# Reading a nanobody interface with Immunity protein 22

The target was bacterial Immunity protein 22: MSTYNVTTKIHVWLGKTAQSREEFARYFDGSPAGHDQGHGASQFDHDLQLAWYDDDLIGVYYNEEDDSLATAIDEIPTSPRSIGQIQARCQEVGLTAANAMFYYEYAGLVVPDPARRYNDLTYLGCFDNA

The starting nanobody, numbered sequentially along its chain, was: QVQLQESGGGLVQAGGSLRLSCAASGNFPITNPMGWYRQAPGKEREFVASIKWGGSADYADSVKGRFTISRDNAKNTVYLQMNSLKPEDTAVYYCAVERRSRALGRVKEDYWGQGTQVTVSS

Predicted starting complex, target first:
Amino acid sequence: MSTYNVTTKIHVWLGKTAQSREEFARYFDGSPAGHDQGHGASQFDHDLQLAWYDDDLIGVYYNEEDDSLATAIDEIPTSPRSIGQIQARCQEVGLTAANAMFYYEYAGLVVPDPARRYNDLTYLGCFDNA
Amino acid sequence: QVQLQESGGGLVQAGGSLRLSCAASGNFPITNPMGWYRQAPGKEREFVASIKWGGSADYADSVKGRFTISRDNAKNTVYLQMNSLKPEDTAVYYCAVERRSRALGRVKEDYWGQGTQVTVSS
Repeated sequence: MSTYNVTTKIHVWLGKTAQSREEFARYFDGSPAGHDQGHGASQFDHDLQLAWYDDDLIGVYYNEEDDSLATAIDEIPTSPRSIGQIQARCQEVGLTAANAMFYYEYAGLVVPDPARRYNDLTYLGCFDNA
Repeated sequence: QVQLQESGGGLVQAGGSLRLSCAASGNFPITNPMGWYRQAPGKEREFVASIKWGGSADYADSVKGRFTISRDNAKNTVYLQMNSLKPEDTAVYYCAVERRSRALGRVKEDYWGQGTQVTVSS
């Protein structure tokens, strides 16, 4: 198969936010209502310098009950090997709790300024998605 | 814990309409597709409709043109407007939130509601 598969990598953001679920989710809303004036791009697109994102490749998780890191990591749809790498990365950056997570399965993504917060969360990096 | 609460089921005469709702709460993948499945007695559960975060919808052939799925992203609620109901639409209707299981060894089942009964009488 010669077709490039963009889902061979997964980018992960993880952490705590004081935002409500509705506020956290608004970051990803590209709203079809923006079609009249080209307002289809979300804040997620803007922060990552993208024209748009494929909502088949993104996942967004918010925990209303607690800030269990293990629960947030369990929602990431990647291999056990990459889950282990994500856990190790959390230890490296001192991240011990998370009420929110999002990921983007796009091998071509280059996150501009990986050290800044994105929607209040920490960018953990790019991992193999296999 | 995720909770999917369906509502709006009931008894209706053929040709009538019902609107189902399903509100998702708890810890779940909030931008994943949501949808509806149904199961009639003695039959396998079958797909009815789904809708992506961006609004793109997909329908089973048997309901296309009669049913409309929509979602309110701010409330994490999905709706199924069922028009021109037929006796063969009688089933328990289940709300689902899709989980993405792409990695080897990490297969995860979708999240499911407990279902709401829809009965269409002749």

All structures here were generated by models, and all effects on binding were predicted from them rather than measured.

## Across the three binding loops

We began with S101T in the binder's CDR3, a mutation computed to be roughly neutral. S101 had no lasting contact with the target, so a similar side chain may have mattered little, although the variant could not be placed reliably. The starting design remained the template, meaning the best design so far, on which each new mutation was made.

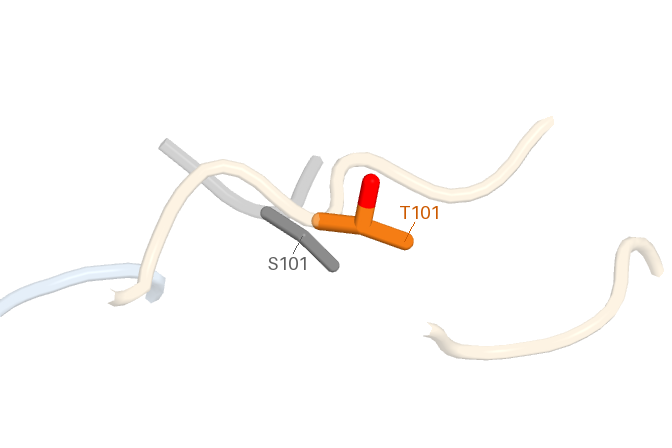
S101T, with the old side chain gray and the new one orange; target residues, blue in these close-ups, are too distant to appear here. These views use one predicted model apiece and draw its polar contacts as dashes; the text counts only contacts that most of the models share.

T31E, in CDR1, was expected to hurt. The threonine had rested against target V60 and hydrogen-bonded to its backbone. The glutamate's position was uncertain, but a long, charged side chain was probably a poor substitute beside a nonpolar residue.

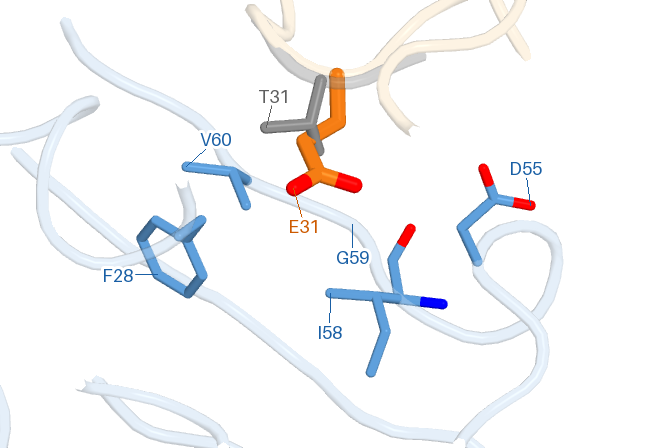
T31E beside target I58, G59 and V60.

Also in CDR1, N27D was computed to be unfavorable. N27 had lain against Y61 and N63 on a target strand. Aspartate has nearly the same shape, so suspicion fell on its negative charge, with target E65 nearby. There was no dependable model of the complex to check that against.

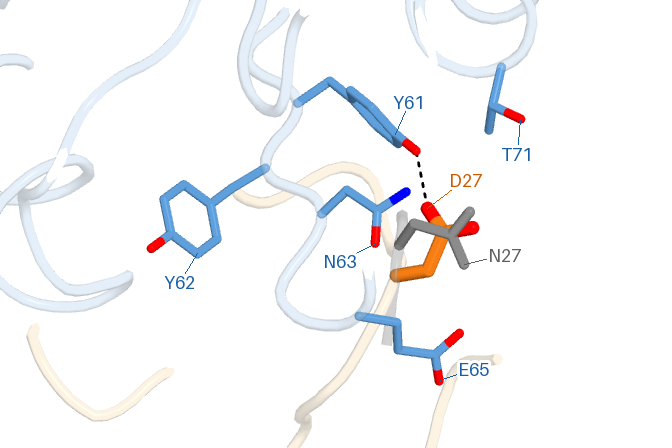
N27D with target Y61, N63 and E65.

Moving to CDR2, we came to W53L, which was expected to hurt binding. The tryptophan had made a hydrogen bond to the backbone of target F28. This variant's placement was also unresolved, but leucine has neither a side-chain donor nor a broad ring, and either loss could have mattered.

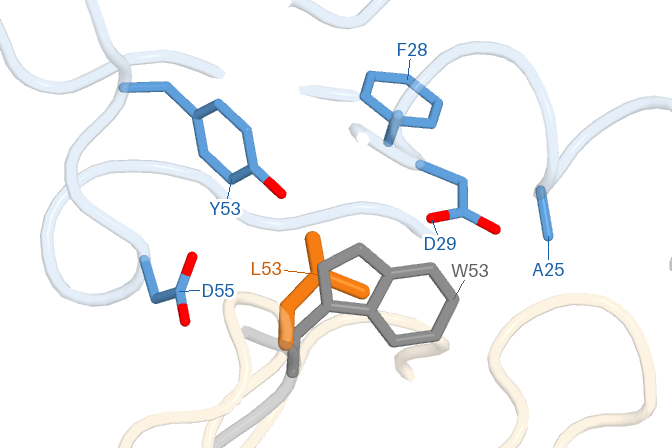
W53L near target A25, F28, Y53 and D55.

A103G, in CDR3, was computed to be favorable, and this variant became the template. The alanine had leaned on target T78 and S79, whereas the glycine kept no consistent contact, so the contacts did not explain the gain. Glycine allows backbone angles that other residues resist, and perhaps that let the loop settle more comfortably.

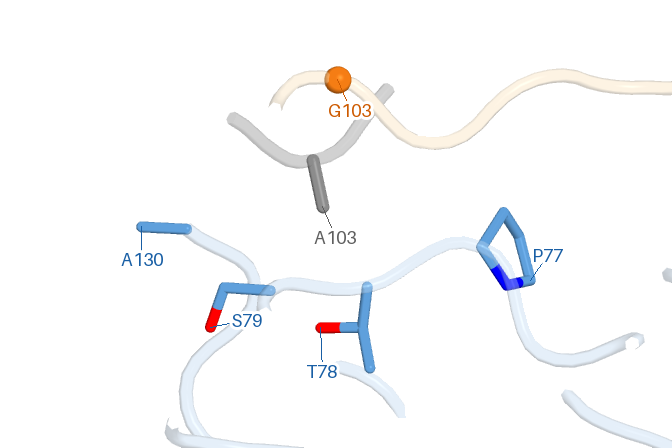
A103G beside target P77, T78 and S79.

Farther along CDR3, Y111A was expected to hurt. The tyrosine had only grazed target E75 in the template, though it had hydrogen-bonded to it in the starting design, and alanine had no steady partner. Binder R106 gained a hydrogen bond to the backbone of target I76, while binder K52 lost its packing against target D56. The ring may have helped position the loops.

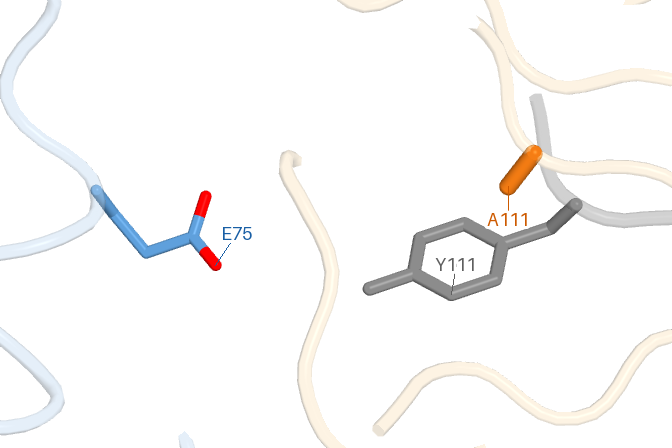
Y111A with target E75.

## CDR1 and the charged contacts

I30R, in CDR1, was computed to be strongly unfavorable. The isoleucine had nestled among target R21 and A25 on a helix and V60 and Y62 on a strand, while its backbone hydrogen-bonded to that of V60. No trustworthy arrangement emerged for the variant. Most likely, a long cation suited neither the nonpolar surface nor the positive charge of target R21, and it may have disturbed the backbone pairing too.

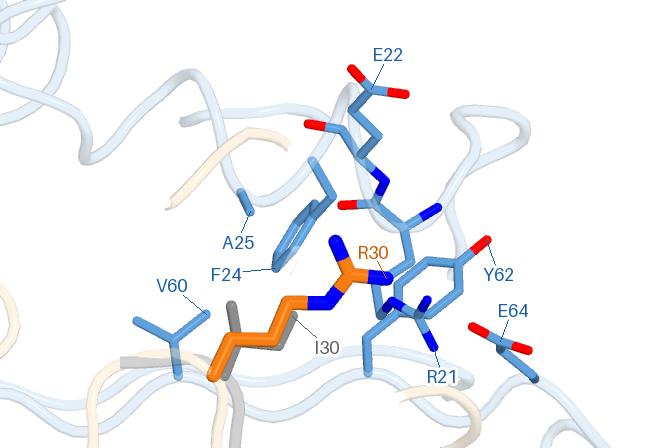
I30R, with the variant laid onto the earlier design's pose, among target R21, A25, V60 and Y62.

In the same loop, F28Y was expected to make little difference, and the template was kept. Both rings lay against target R21. That contact apparently depended on the aromatic face they share, leaving the added hydroxyl with little to do.

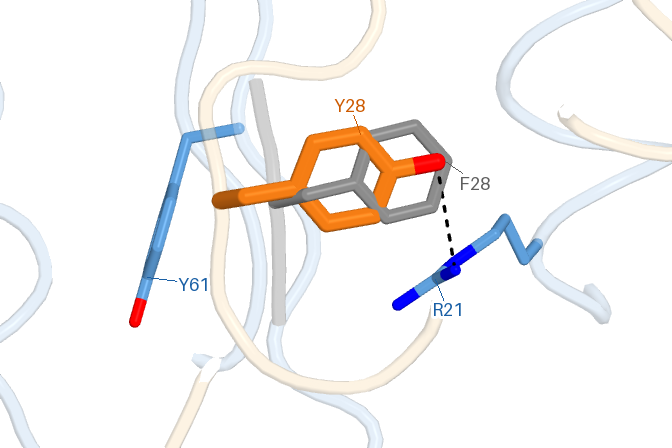
Binder F28Y beside target R21 and Y61.

The CDR3 charge reversal R102D was computed to be unfavorable. In this template, the arginine had only brushed target P77 and T78. The aspartate brushed T78 alone, and binder framework residue A74 picked up a contact with target E22. Such light contacts explained little. Charge was a likelier cause, since this part of the target carries D74 and E75, and the arginine had formed a salt bridge with target E105 in the starting design.

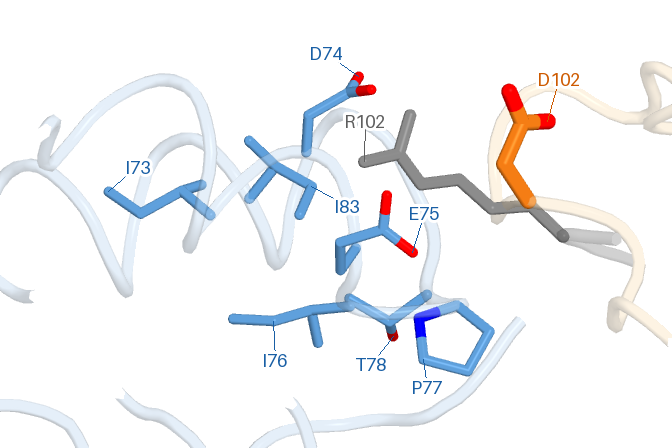
R102D near target D74, E75, P77 and T78.

Back in CDR1, G26R was expected to hurt. The glycine's backbone had hydrogen-bonded to target R21. The variant could not be positioned with confidence, but placing one arginine beside another could have brought repulsion, or the loop may have needed glycine's flexibility.

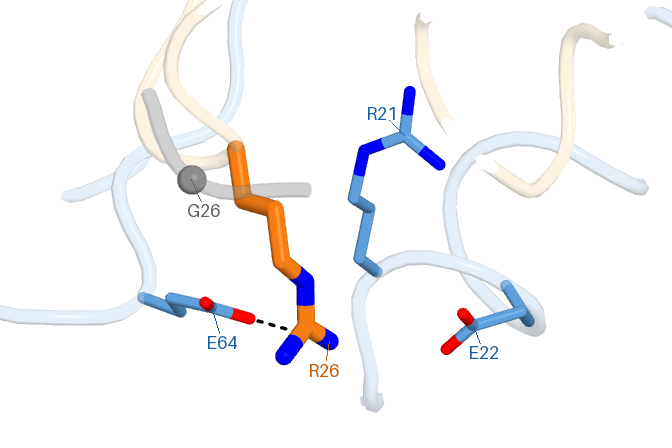
G26R with target R21, E22 and E64.

## CDR2 and the middle of CDR3

G54L, in CDR2, was expected to help, and it joined A103G in the template. Glycine had offered only a backbone hydrogen bond to target D55. Leucine kept that bond and added packing against target Y53 and D55, a plausible source of the gain. The neighbors shifted as well: binder W53 reached target A25, and framework N73 hydrogen-bonded to target D29. In exchange, binder I30 lost touch with A25, and binder K108 lost its salt bridge to target D74.

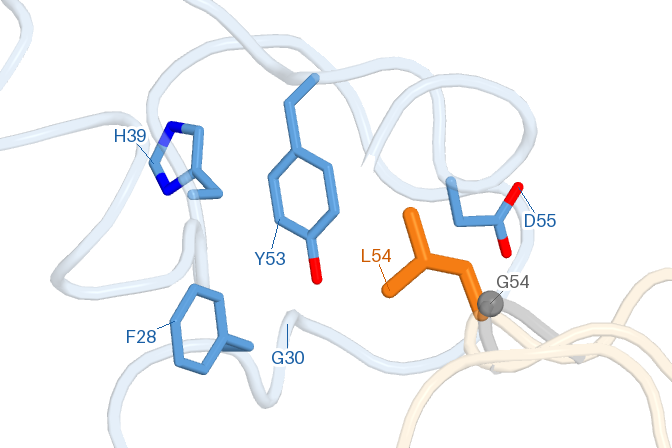
G54L beside target F28, Y53 and D55.

L104P, in CDR3, was computed to be favorable and was carried forward too. The leucine had just skimmed target S79 and A130, and proline made no persistent contact. Elsewhere, binder N27 regained packing on target Y61, binder I30 returned to target A25, and binder R106 bonded to the backbone of target D74. The recent W53 and N73 contacts disappeared, as did one between binder P29 and target Y61. Proline restricts the backbone, so the benefit may have come indirectly, through loop shape.

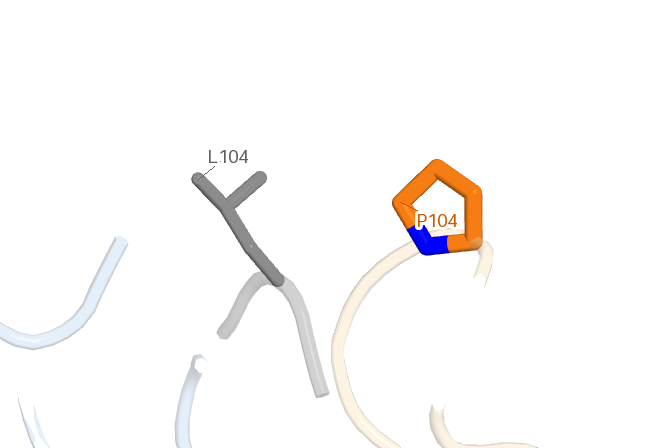
L104P, with the old binder laid onto the new pose and no target residue near enough to draw.

## The edges of the contact surface

The CDR1 mutation N32D was expected to hurt. Asparagine had made glancing contact with target I58, and aspartate held no stable contact. Binder P29 gained packing on target Y61 and E75, and binder T31 bonded to the I58 backbone. However, binder I30 came away from target R21, W53 lost its bond to target F28, and R102 lost its salt bridge to target E105. The new charge seemed to have shifted the interface at the expense of more useful interactions.

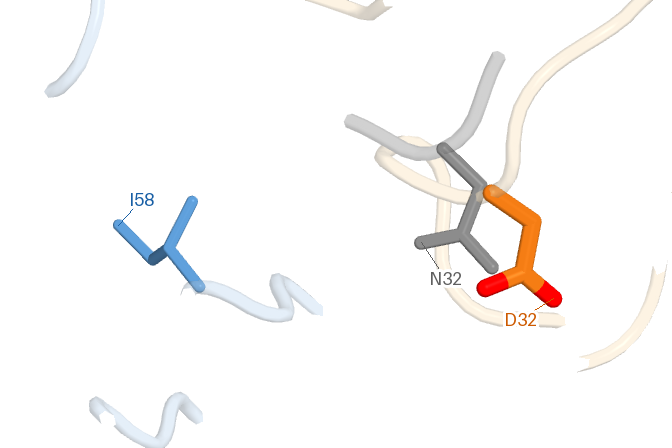
N32D next to target I58.

D110Y, in CDR3, was computed to be unfavorable, although neither residue engaged the target steadily. What changed was the binder's arginines. R102 left target E105 for D74 and I83, while R106 lost its salt bridge and backbone hydrogen bond to D74. One arginine appeared to have displaced the other, a poor trade that began at a position outside the interface.

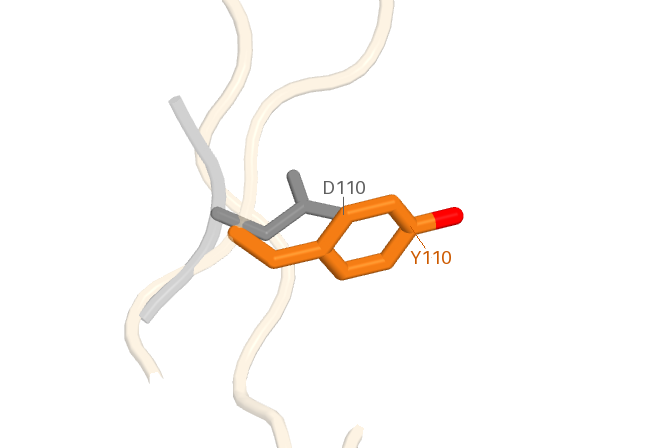
D110Y, with no target residue close enough to be shown.

## CDR1 along the target strand

Trimming a methyl group with T31S was expected to hurt. In this template, threonine had simply packed against target V60. Serine touched both G59 and V60 and hydrogen-bonded to the V60 backbone, and binder W53 gained packing on target Y53. Yet binder N27 lost hydrogen bonds to target N63 and E64, and W53 lost its bond to target F28. Taken with T31E, this suggested that threonine's compact, branched shape helped hold the loop in register.

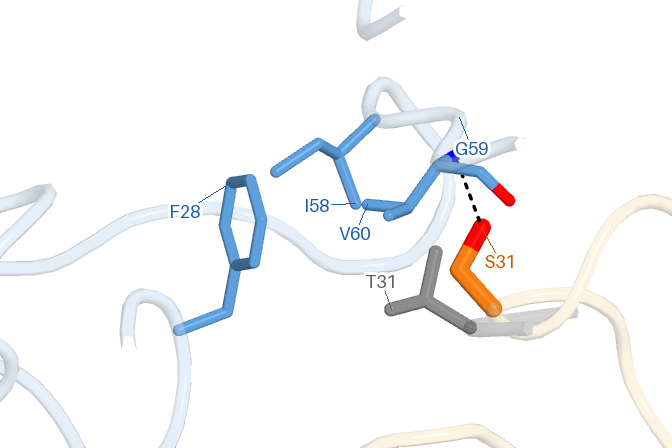
T31S against target I58, G59 and V60.

For N27M, the computed effect was unfavorable. By now the asparagine lay against target Y61, N63 and E65, with hydrogen bonds to N63, E65 and the backbone of E64. Methionine packed against target Y61, N63 and T71 but made none of those bonds. New hydrogen bonds from binder F28, R100 and Y111 to target Y62, Y103 and E75, respectively, evidently did not compensate. Both this variant and N27D pointed toward a neutral amide, which can donate as well as accept hydrogen bonds.

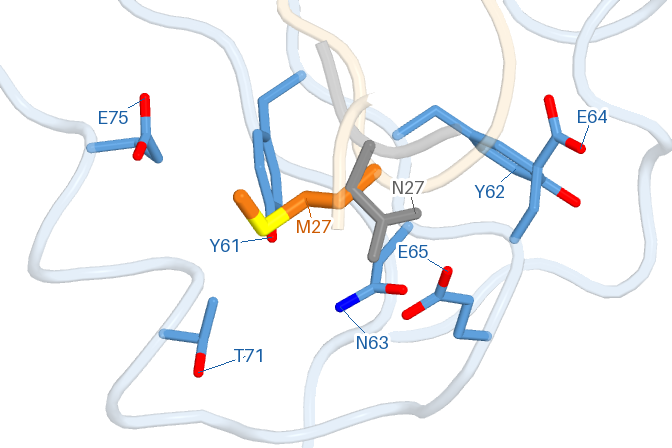
N27M among target Y61, N63, E64, E65 and T71.

## Around target D55 and D74

L54H, in CDR2, was expected to hurt a great deal. Leucine had covered target Y53 and D55 while its backbone bonded to D55. Histidine touched target H39 and D55, giving up both the Y53 packing and that bond. Since even glycine had kept the bond, the flat, polar ring may have pulled the backbone out of place.

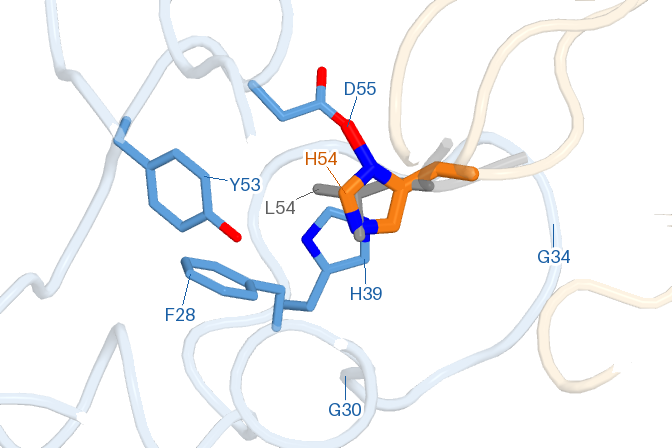
L54H with target H39, Y53 and D55.

In CDR3, R106L was computed to be unfavorable. The arginine had formed a salt bridge with target D74, hydrogen-bonded to the backbones of D74, I76 and T78, and lain against P80 and I83. Leucine retained none of this. It probably lacked the reach for that nonpolar patch, and it had nothing to replace the charged guanidinium group, which can bond to several oxygens at once.

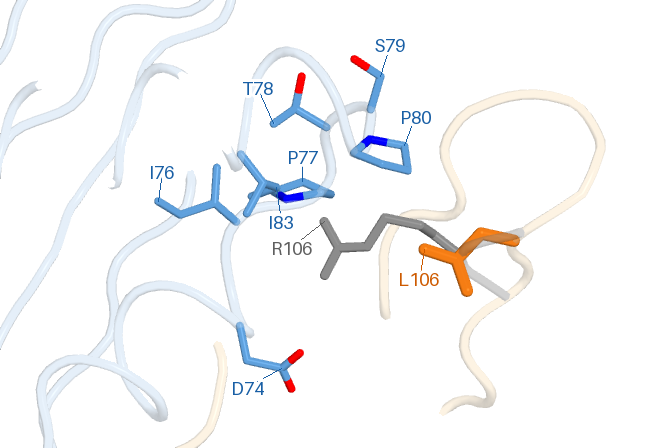
R106L near target D74, I76, T78, P80 and I83.

## The interface as a whole

The best design combined G54L, A103G and L104P. Its predicted binding was far more favorable than that of the starting nanobody, with moderate confidence in the modelled interface.

Its sequence was: QVQLQESGGGLVQAGGSLRLSCAASGNFPITNPMGWYRQAPGKEREFVASIKWLGSADYADSVKGRFTISRDNAKNTVYLQMNSLKPEDTAVYYCAVERRSRGPGRVKEDYWGQGTQVTVSS

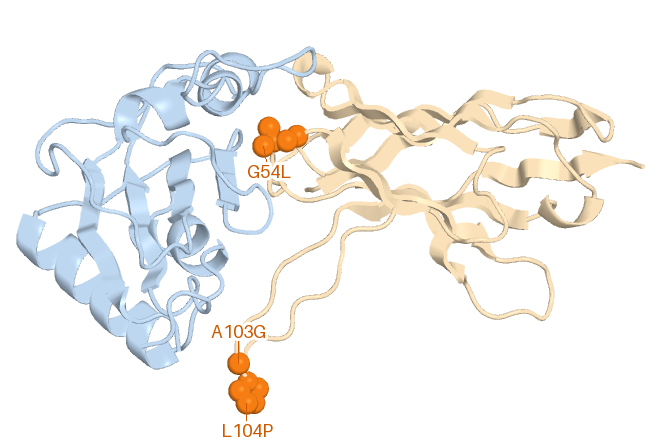
The whole final complex, with the target pale blue, the binder pale orange and the side chains that differ from the start as orange spheres.

So what did this target want from a binder? In CDR1, the predictions favored glycine at 26, a neutral amide at 27, a nonpolar isoleucine at 30 and a branched threonine at 31, together engaging target R21 and the stretch from V60 to E65. Either phenylalanine or tyrosine served at binder position 28. In CDR2, they favored tryptophan at 53 and leucine at 54, against target F28, Y53 and D55.

In CDR3, they favored arginines at 102 and 106, facing target E105 and D74, with glycine and proline at 103 and 104, probably for loop shape. Binder K52, R99 and K108 also paired with acidic target residues, though no variant tested them.

The predictions argued against new acids at binder positions 27, 31, 32 and 102, against arginine at 26 and especially 30, and against histidine at 54. They also favored keeping D110 and Y111, where the replacements tried were expected to hurt even though the original residues had little or no direct contact.